# Tuning a minibinder against ribosomal protein bS6

The target is bS6 from Verrucomicrobiota, a protein of the small ribosomal subunit. Our binder is a 94-residue minibinder with three helices.

Target sequence: MKRYEALFILEPPAKEDGLKETLDKISAEIASAGGKVETVQKMDKRNFSRVADRKHSSGQYVNIIFESQPAALEQLKHRFAMNPEVFRILFCKAAAPKPVAAA

Starting binder sequence: HLLPGETPYEQRRREERERLMLQLITMQNYYDNARRSFTRSERREIERLFREMEEALNLYDFREYRRLAARVDEAFDRMEERERRKRAGGGGSQ

Predicted structure:
């Protein structure tokens, strides 16, 4: 019903195809919560400027735009907290699609 | 790249919000990994600032977001200085 952006920091994959597998799992989790994935935007792998843990010095960023019921967000937060490949997730409201002017 | 029905002004606002979202999640990730190094009082303050930053992003209030982010950076700096001093003292006692 509502449109969201979910920004992820993921464990950097050992190989390029490892990211695809992780994104497929994430998309499946969103779908299992009743969500509809609209866009998956693979972004940069970045070195962190502040490093608290030497084993967490970089992360792979991904943004996913999806639609879901607001109640699904709590289920998703819990599920992703249990996924060791997900370092962090941030949900924000996405702008609703603008109506196209009537012809 | 403009979205359907989006003005260039709206594009710039959306892109700026995206940049600040990247900053916020990065700060949150650092905080999670360094959480034990903060005092209870610092953790309460930082977690409140994060909630306010999320609200500022939802409202496109970037001036407020940046004000809050600066306070988080200051709290991080204070903790890091404290930890450097502990390591120097701890290393000397080892």
């Amino acid at each position: 019903m509502k449109r969201y952006e979910a920004l992820f920091i993921l464990e950097p994959p050992a190989k390029e195809d490892g990211l695809k597998e992780t994104l497929d799992k994430i998309s499946a989790e969103i779908a299992s919560a009743g969500g509809k994935v609209e866009t998956v935007q693979k972004m940069d792998k970045r070195n962190f400027s502040r490093v608290a843990d030497r084993k967490h010095s970089s992360g792979q960023y991904v943004n996913i735009i999806f639609e879901s019921q607001p109640a699904a967000l709590e289920q998703l937060k819990h599920r992703f907290a249990m996924n060791p490949e997900v370092f962090r997730i941030l949900f924000c409201k996405a702008a609703a699609p603008k109506p196209v002017a009537a012809a | 790249h403009l979205l359907p029905g989006e003005t260039p002004y709206e594009q710039r606002r959306r892109e700026e919000r995206e940049r600040l979202m990247l900053q916020l999640i990065t700060m949150q990730n650092y905080y999670d990994n360094a959480r034990r190094s903060f005092t209870r009082s610092e953790r309460r303050e930082i977690e409140r600032l994060f909630r306010e930053m999320e609200e500022a992003l939802n409202l496109y209030d970037f001036r407020e977001y940046r004000r809050l982010a600066a306070r988080v950076d200051e709290a991080f700096d204070r903790m890091e200085e404290r930890e450097r001093r502990k390591r120097a003292g701890g290393g000397g006692s080892q």

The site spans a set of target strands, where hydrophobic L7, I9, M43, Y61 and L90 lie alongside charged E5 and R88. It also takes in loops carrying R50 and K98. The binder lays helix 1 across the strands, while helix 2 touches target L90 and helix 3 meets target R50.

Every structure and binding effect here, however plausible, is computed rather than measured. Each mutant is built on the best design so far, and every replacement is in the binder.

## A34->Y

Would we expect the A34->Y mutant to bind less well than the starting design?

Prediction: Yes, much weaker binding is expected.

A34, in helix 1, only grazes target A52, and the far larger tyrosine merely brushes A52 and D53. Contacts shift along the helix: binder R17 gains a salt bridge to target E5, but binder T26 loses its hydrogen bond to target Y61. The ring may be disturbing how the helix sits while adding little packing itself.

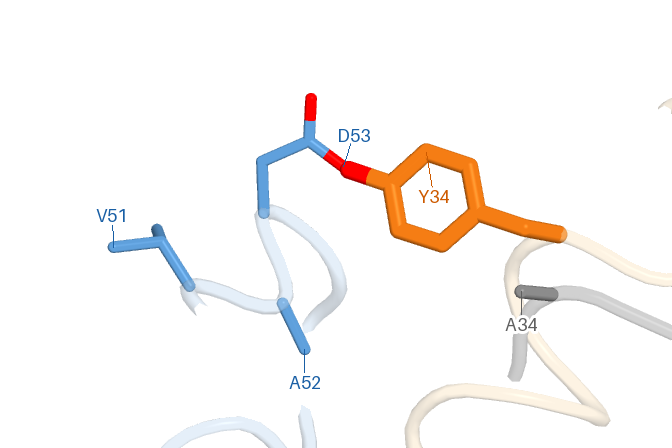
A34->Y near target V51, A52 and D53, with the old side chain in gray, the new one in orange and target residues in blue. Each close-up shows one of several predicted models, with close polar atoms joined by dashes; the discussion ignores those that don't recur across predictions.

## E10->D

For binding, is E10->D an improvement or a regression?

Prediction: A regression.

E10, in helix 1, forms a salt bridge with target K98. Aspartate keeps the charge but is one carbon shorter and hardly reaches the lysine. It makes no new contact in exchange, and it is also less suited to helices, so either factor may contribute.

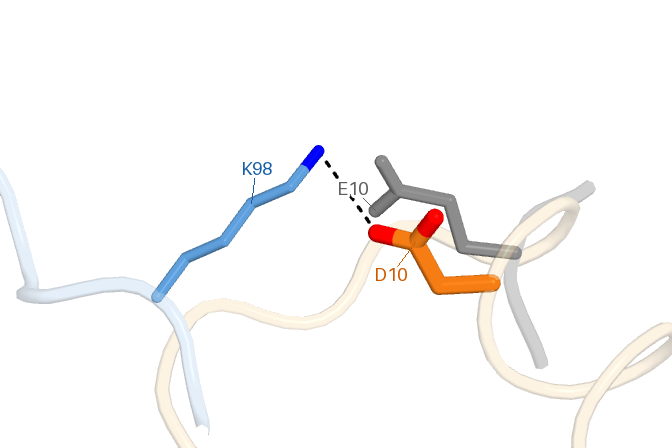
E10->D beside target K98.

## T26->V

How should T26->V rank against the best design so far?

Prediction: About level in binding.

Valine has threonine's shape, with a methyl in place of the hydroxyl. This helix 1 position gives up its hydrogen bond to target Y61 and instead packs against both Y61 and F48. The exchange seems an even one, and T26 stays.

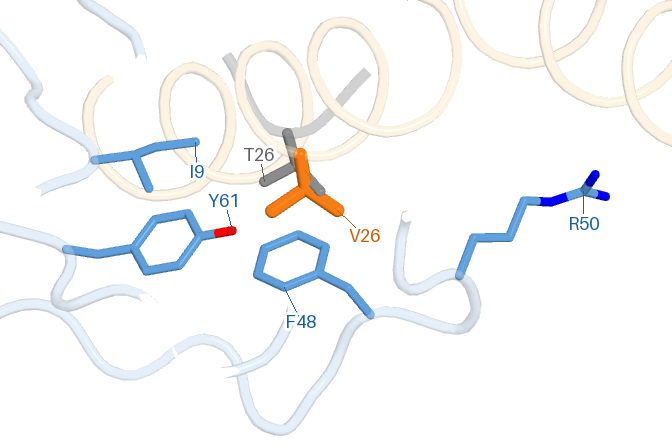
T26->V among target I9, F48, R50 and Y61.

## L24->F, Q28->H and N29->I

Should we anticipate weaker binding from L24->F, Q28->H and N29->I together?

Prediction: Yes, weaker binding is anticipated.

All three lie in helix 1. F24 rests on target L90 as leucine did, and I29 trades asparagine's contact with target I9 for F87 and R88. H28 loses glutamine's hydrogen bond and packing with R88. Binder I25 also slips off L90, and T26 loses its bond to target Y61. These losses could explain the drop, but no single replacement can be blamed.

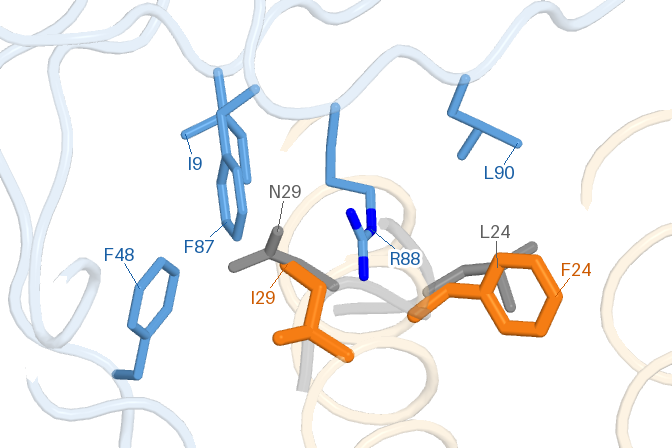
N29->I and L24->F with target I9, F48, F87, R88 and L90.

## D73->Y

Does D73->Y move binding forward or back?

Prediction: Back; it is a regression.

Binder D73, D77 and E80, all in helix 3, form salt bridges with target R50. Tyrosine removes the charge at 73 and makes only glancing contact with the arginine. The neighboring acids apparently cannot cover the loss.

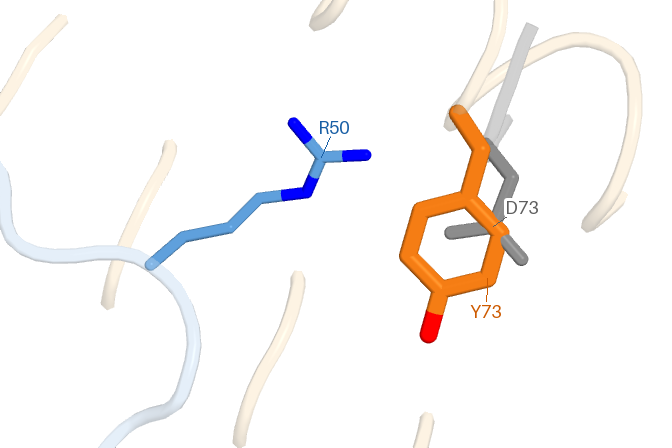
D73->Y beside target R50.

## F76->Y

Where should F76->Y rank for binding?

Prediction: Below the best design so far.

F76, also in helix 3, packs against target R50, and aromatic rings are good partners for arginine's flat, charged end. Tyrosine keeps that contact, so the contacts do not explain the decline. Perhaps the added hydroxyl is poorly accommodated.

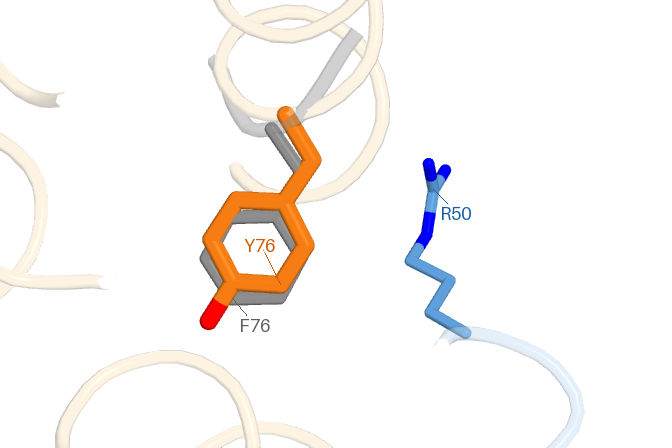
F76->Y against target R50.

## R17->V

Would one expect R17->V to weaken binding?

Prediction: No, comparable binding is expected.

R17 reaches from helix 1 to hydrogen bond with the backbone of target K93. Valine cannot do that and packs on target A95 instead, while binder R14 settles against A95 and A96. The salt bridge from binder E10 to target K98 also disappears. New packing may offset the polar losses, and R17 is retained.

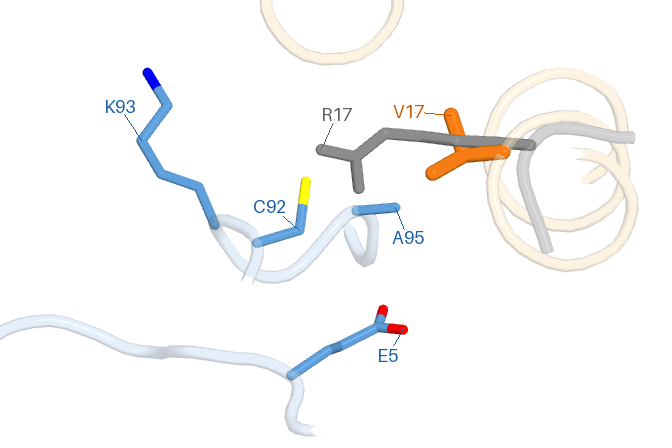
R17->V near target E5, C92, K93 and A95.

## G5->E, M21->K and Y30->Q

Do G5->E, M21->K and Y30->Q add up to better or worse binding?

Prediction: Far worse.

Position 5, in a loop, loses its backbone hydrogen bond to target K98. In helix 1, M21 packed on target L7 and C92; lysine keeps C92 and forms a salt bridge with target E5, but leaves L7. Y30 covered target R50, V51 and A52, whereas glutamine just skims S49. The new charge pair seems poor compensation, though we cannot separate the three effects.

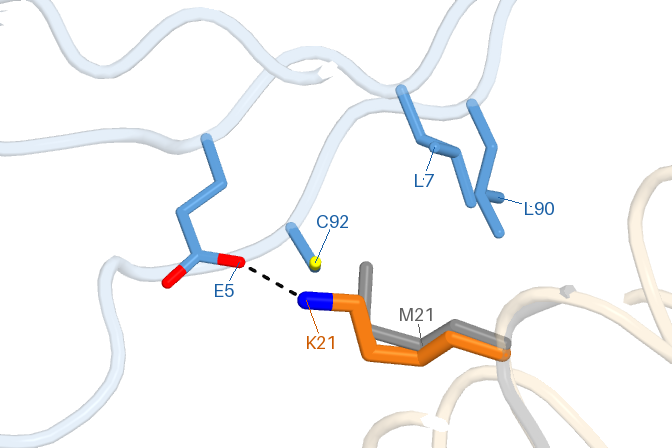
M21->K among target E5, L7, L90 and C92.

## E10->Y

How does E10->Y compare with the best design so far in binding?

Prediction: They rank about level.

The salt bridge to target K98 goes, and the tyrosine ring packs on target P99 and V100. That bridge is evidently replaceable: aspartate may have fared worse because it offered nothing in return. We keep E10.

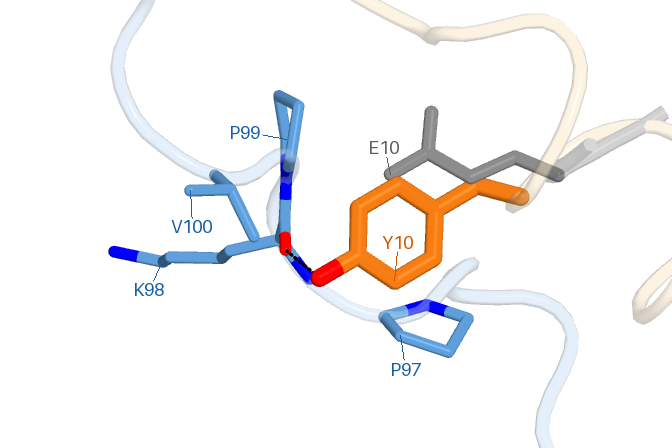
E10->Y beside target P97, K98, P99 and V100.

## F76->M

Is F76->M likely to bind less well than the best design so far?

Prediction: Yes, binding is expected to weaken.

Flexible methionine holds no lasting contact with the target, where phenylalanine lay against target R50. Taken with the tyrosine result, this suggests that the position prefers a flat ring without a polar tip.

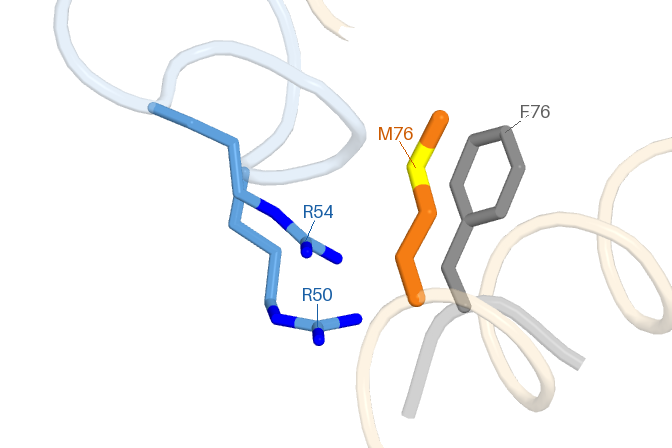
F76->M near target R50 and R54.

## E54->V

In binding terms, is E54->V a gain or a loss?

Prediction: A gain.

E54, in helix 2, packs on target L90, placing a charge beside a hydrophobic side chain. Valine only brushes L90 and F91, so the benefit may come from removing that charge or from shifts in helix 1. There, R17 gains a salt bridge to target E5, E18 no longer sits close to that like charge, and I25 adds packing on target Y61. This mutant becomes the best design so far.

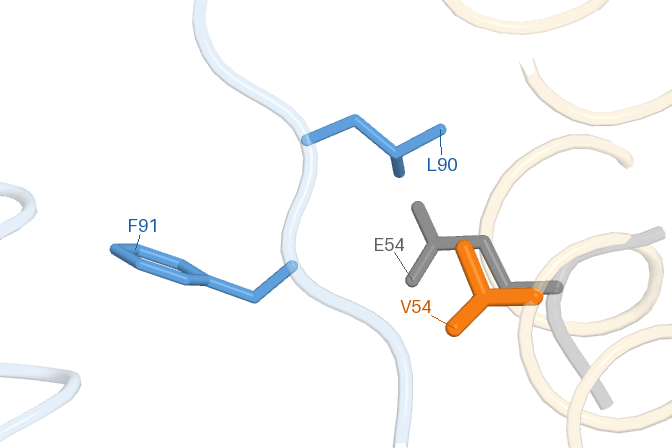
E54->V next to target L90 and F91.

## E18->M, L22->M and I25->V

How should E18->M, L22->M and I25->V together rank against the E54->V design?

Prediction: Above it in binding.

These helix 1 positions face the strands. E18 had no stable contact, whereas methionine packs on target M43 and N63. M22 keeps leucine's contacts with target L7, M43 and Y61 and also reaches R46. The smaller V25 lets go of target F8 but holds L7, I9, Y61, R88, I89 and L90.

Trading an idle acid for hydrophobic packing is a plausible source of the gain, though no mutant isolates it. All three replacements join V54 in the best design so far.

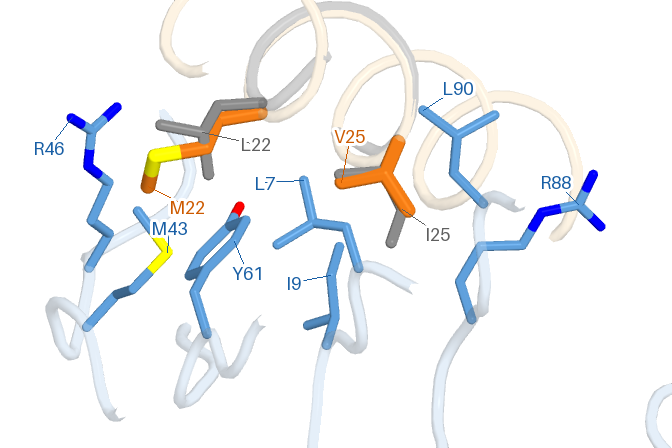
I25->V and L22->M among target L7, I9, M43, R46, Y61, R88 and L90.

## Y60->R

Would we anticipate poorer binding with Y60->R?

Prediction: No, similar binding is anticipated.

Y60 sits in a binder loop and grazes target A95. Arginine passes near K93, A94 and A95 without engaging them firmly. This position seems too peripheral to matter much, and Y60 stays.

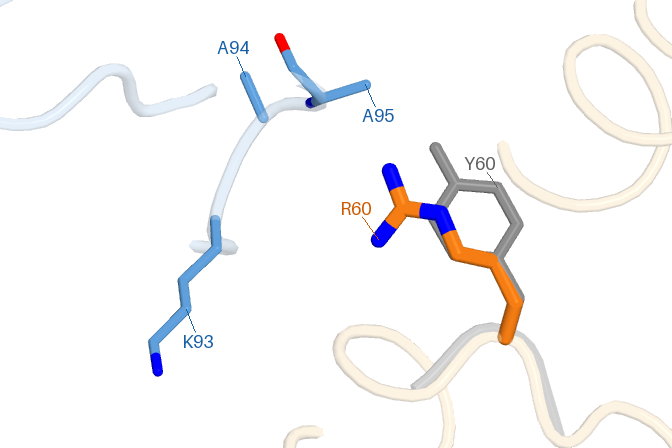
Y60->R near target K93, A94 and A95.

## M18->I, A34->N and F76->V

Is combining M18->I, A34->N and F76->V an improvement or a regression in binding?

Prediction: A large regression.

Shorter, branched I18 only skims target M43 and N63, where methionine packed. N34 loses alanine's light touch on target A52, and binder Y30 comes off A52 too. V76 scarcely meets target R50. Other replacements at 34 and 76 were unfavorable alone, so the decline cannot be pinned on I18.

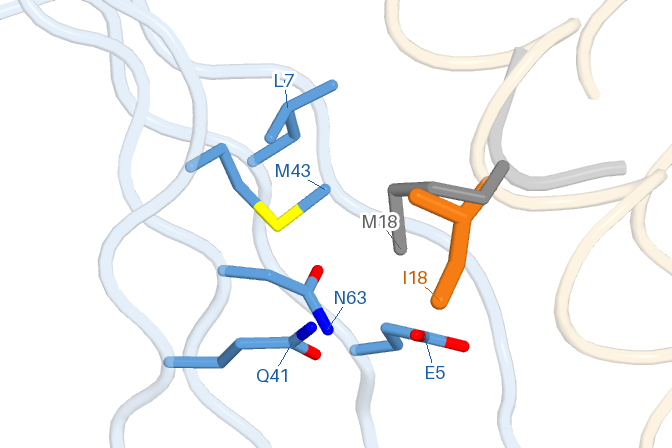
M18->I with target E5, L7, Q41, M43 and N63.

## L2->P, R19->A and M22->I

Where does a mutant with L2->P, R19->A and M22->I rank for binding?

Prediction: Level with the best design so far.

Neither loop position 2 nor helix 1 position 19 holds a steady target contact, before or after. I22 packs on target L7, M43, R46 and Y61 just as methionine does, suggesting that several hydrophobic shapes fit there. None of these replacements is carried forward.

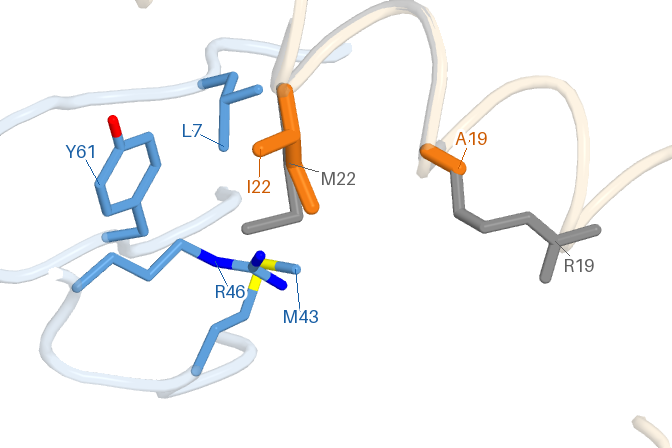
M22->I and R19->A with target L7, M43, R46 and Y61.

## R17->K

Should R17->K be expected to bind less well?

Prediction: No, comparable binding is expected.

Lysine preserves the hydrogen bond to the backbone of target K93 but drops arginine's salt bridge with target E5. That bridge appears to add little, so it is unlikely to explain the E54->V gain by itself. R17 remains.

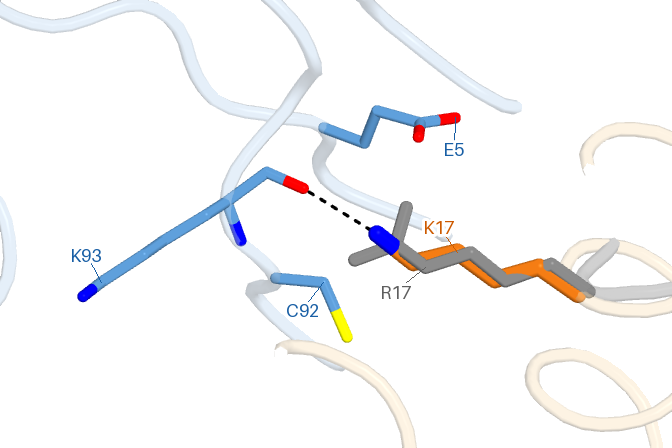
R17->K near target E5, C92 and K93.

## R17->Q, Q28->R and Y30->L

Do R17->Q, Q28->R and Y30->L improve binding or set it back?

Prediction: They set it back a long way.

Q17 loses both the salt bridge to target E5 and the hydrogen bond to K93. R28 gives up glutamine's hydrogen bond and packing with target R88, and brings a like charge near it. L30 keeps target R50 but leaves V51 and A52. Since position 17 tolerated other replacements, 28 and 30 are the likelier causes, though neither was changed alone.

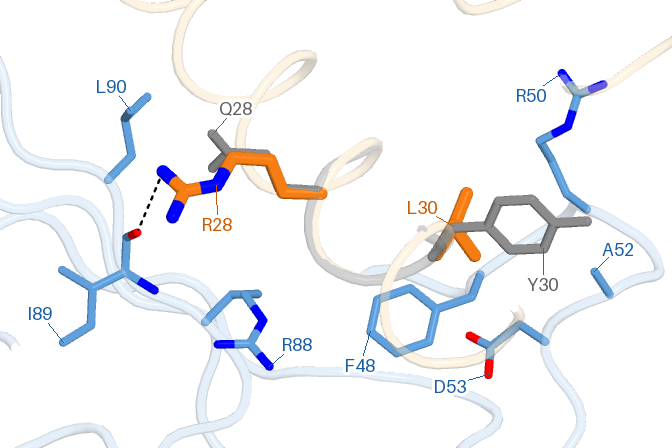
Y30->L and Q28->R with target F48, R50, A52, D53, R88, I89 and L90.

## The resulting design

The best design overall carries E18->M, L22->M, I25->V and E54->V. It is predicted to bind far better than the starting design, with a confidently modelled interface.

Final binder sequence: HLLPGETPYEQRRREERMRLMMQLVTMQNYYDNARRSFTRSERREIERLFREMVEALNLYDFREYRRLAARVDEAFDRMEERERRKRAGGGGSQ

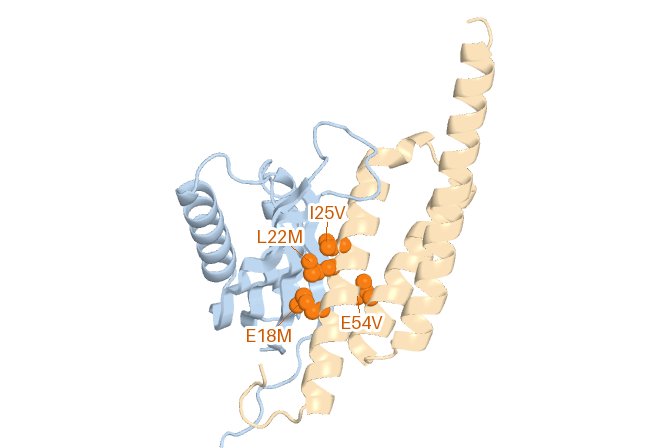
The final complex, with the target in pale blue, the binder in pale orange and side chains that differ from the start as orange spheres.

## What this target wants from a binder

The predictions favor a hydrophobic stripe along helix 1. Binder M18, M21, M22, L24 and V25 together cover target L7, I9, M43, Y61 and L90, and position 22 seems to accept several aliphatic shapes. In helix 2, valine is preferred to glutamate at 54, beside target L90.

Around target R50, they favor acids at binder 73, 77 and 80, of which only 73 was tested, and phenylalanine at 76. Binder Y30 against the same loop and Q28 hydrogen bonding to target R88 also look worth keeping, although that evidence comes from combined replacements. Binder positions 10, 17 and 26 can trade polar contacts for packing, and 60 appears tolerant.

The predictions argue against a bulky ring at binder 34, aspartate at 10, tyrosine at 73, and tyrosine or methionine at 76. More tentatively, they favor keeping charged side chains out of the hydrophobic stripe, even when a salt bridge is on offer.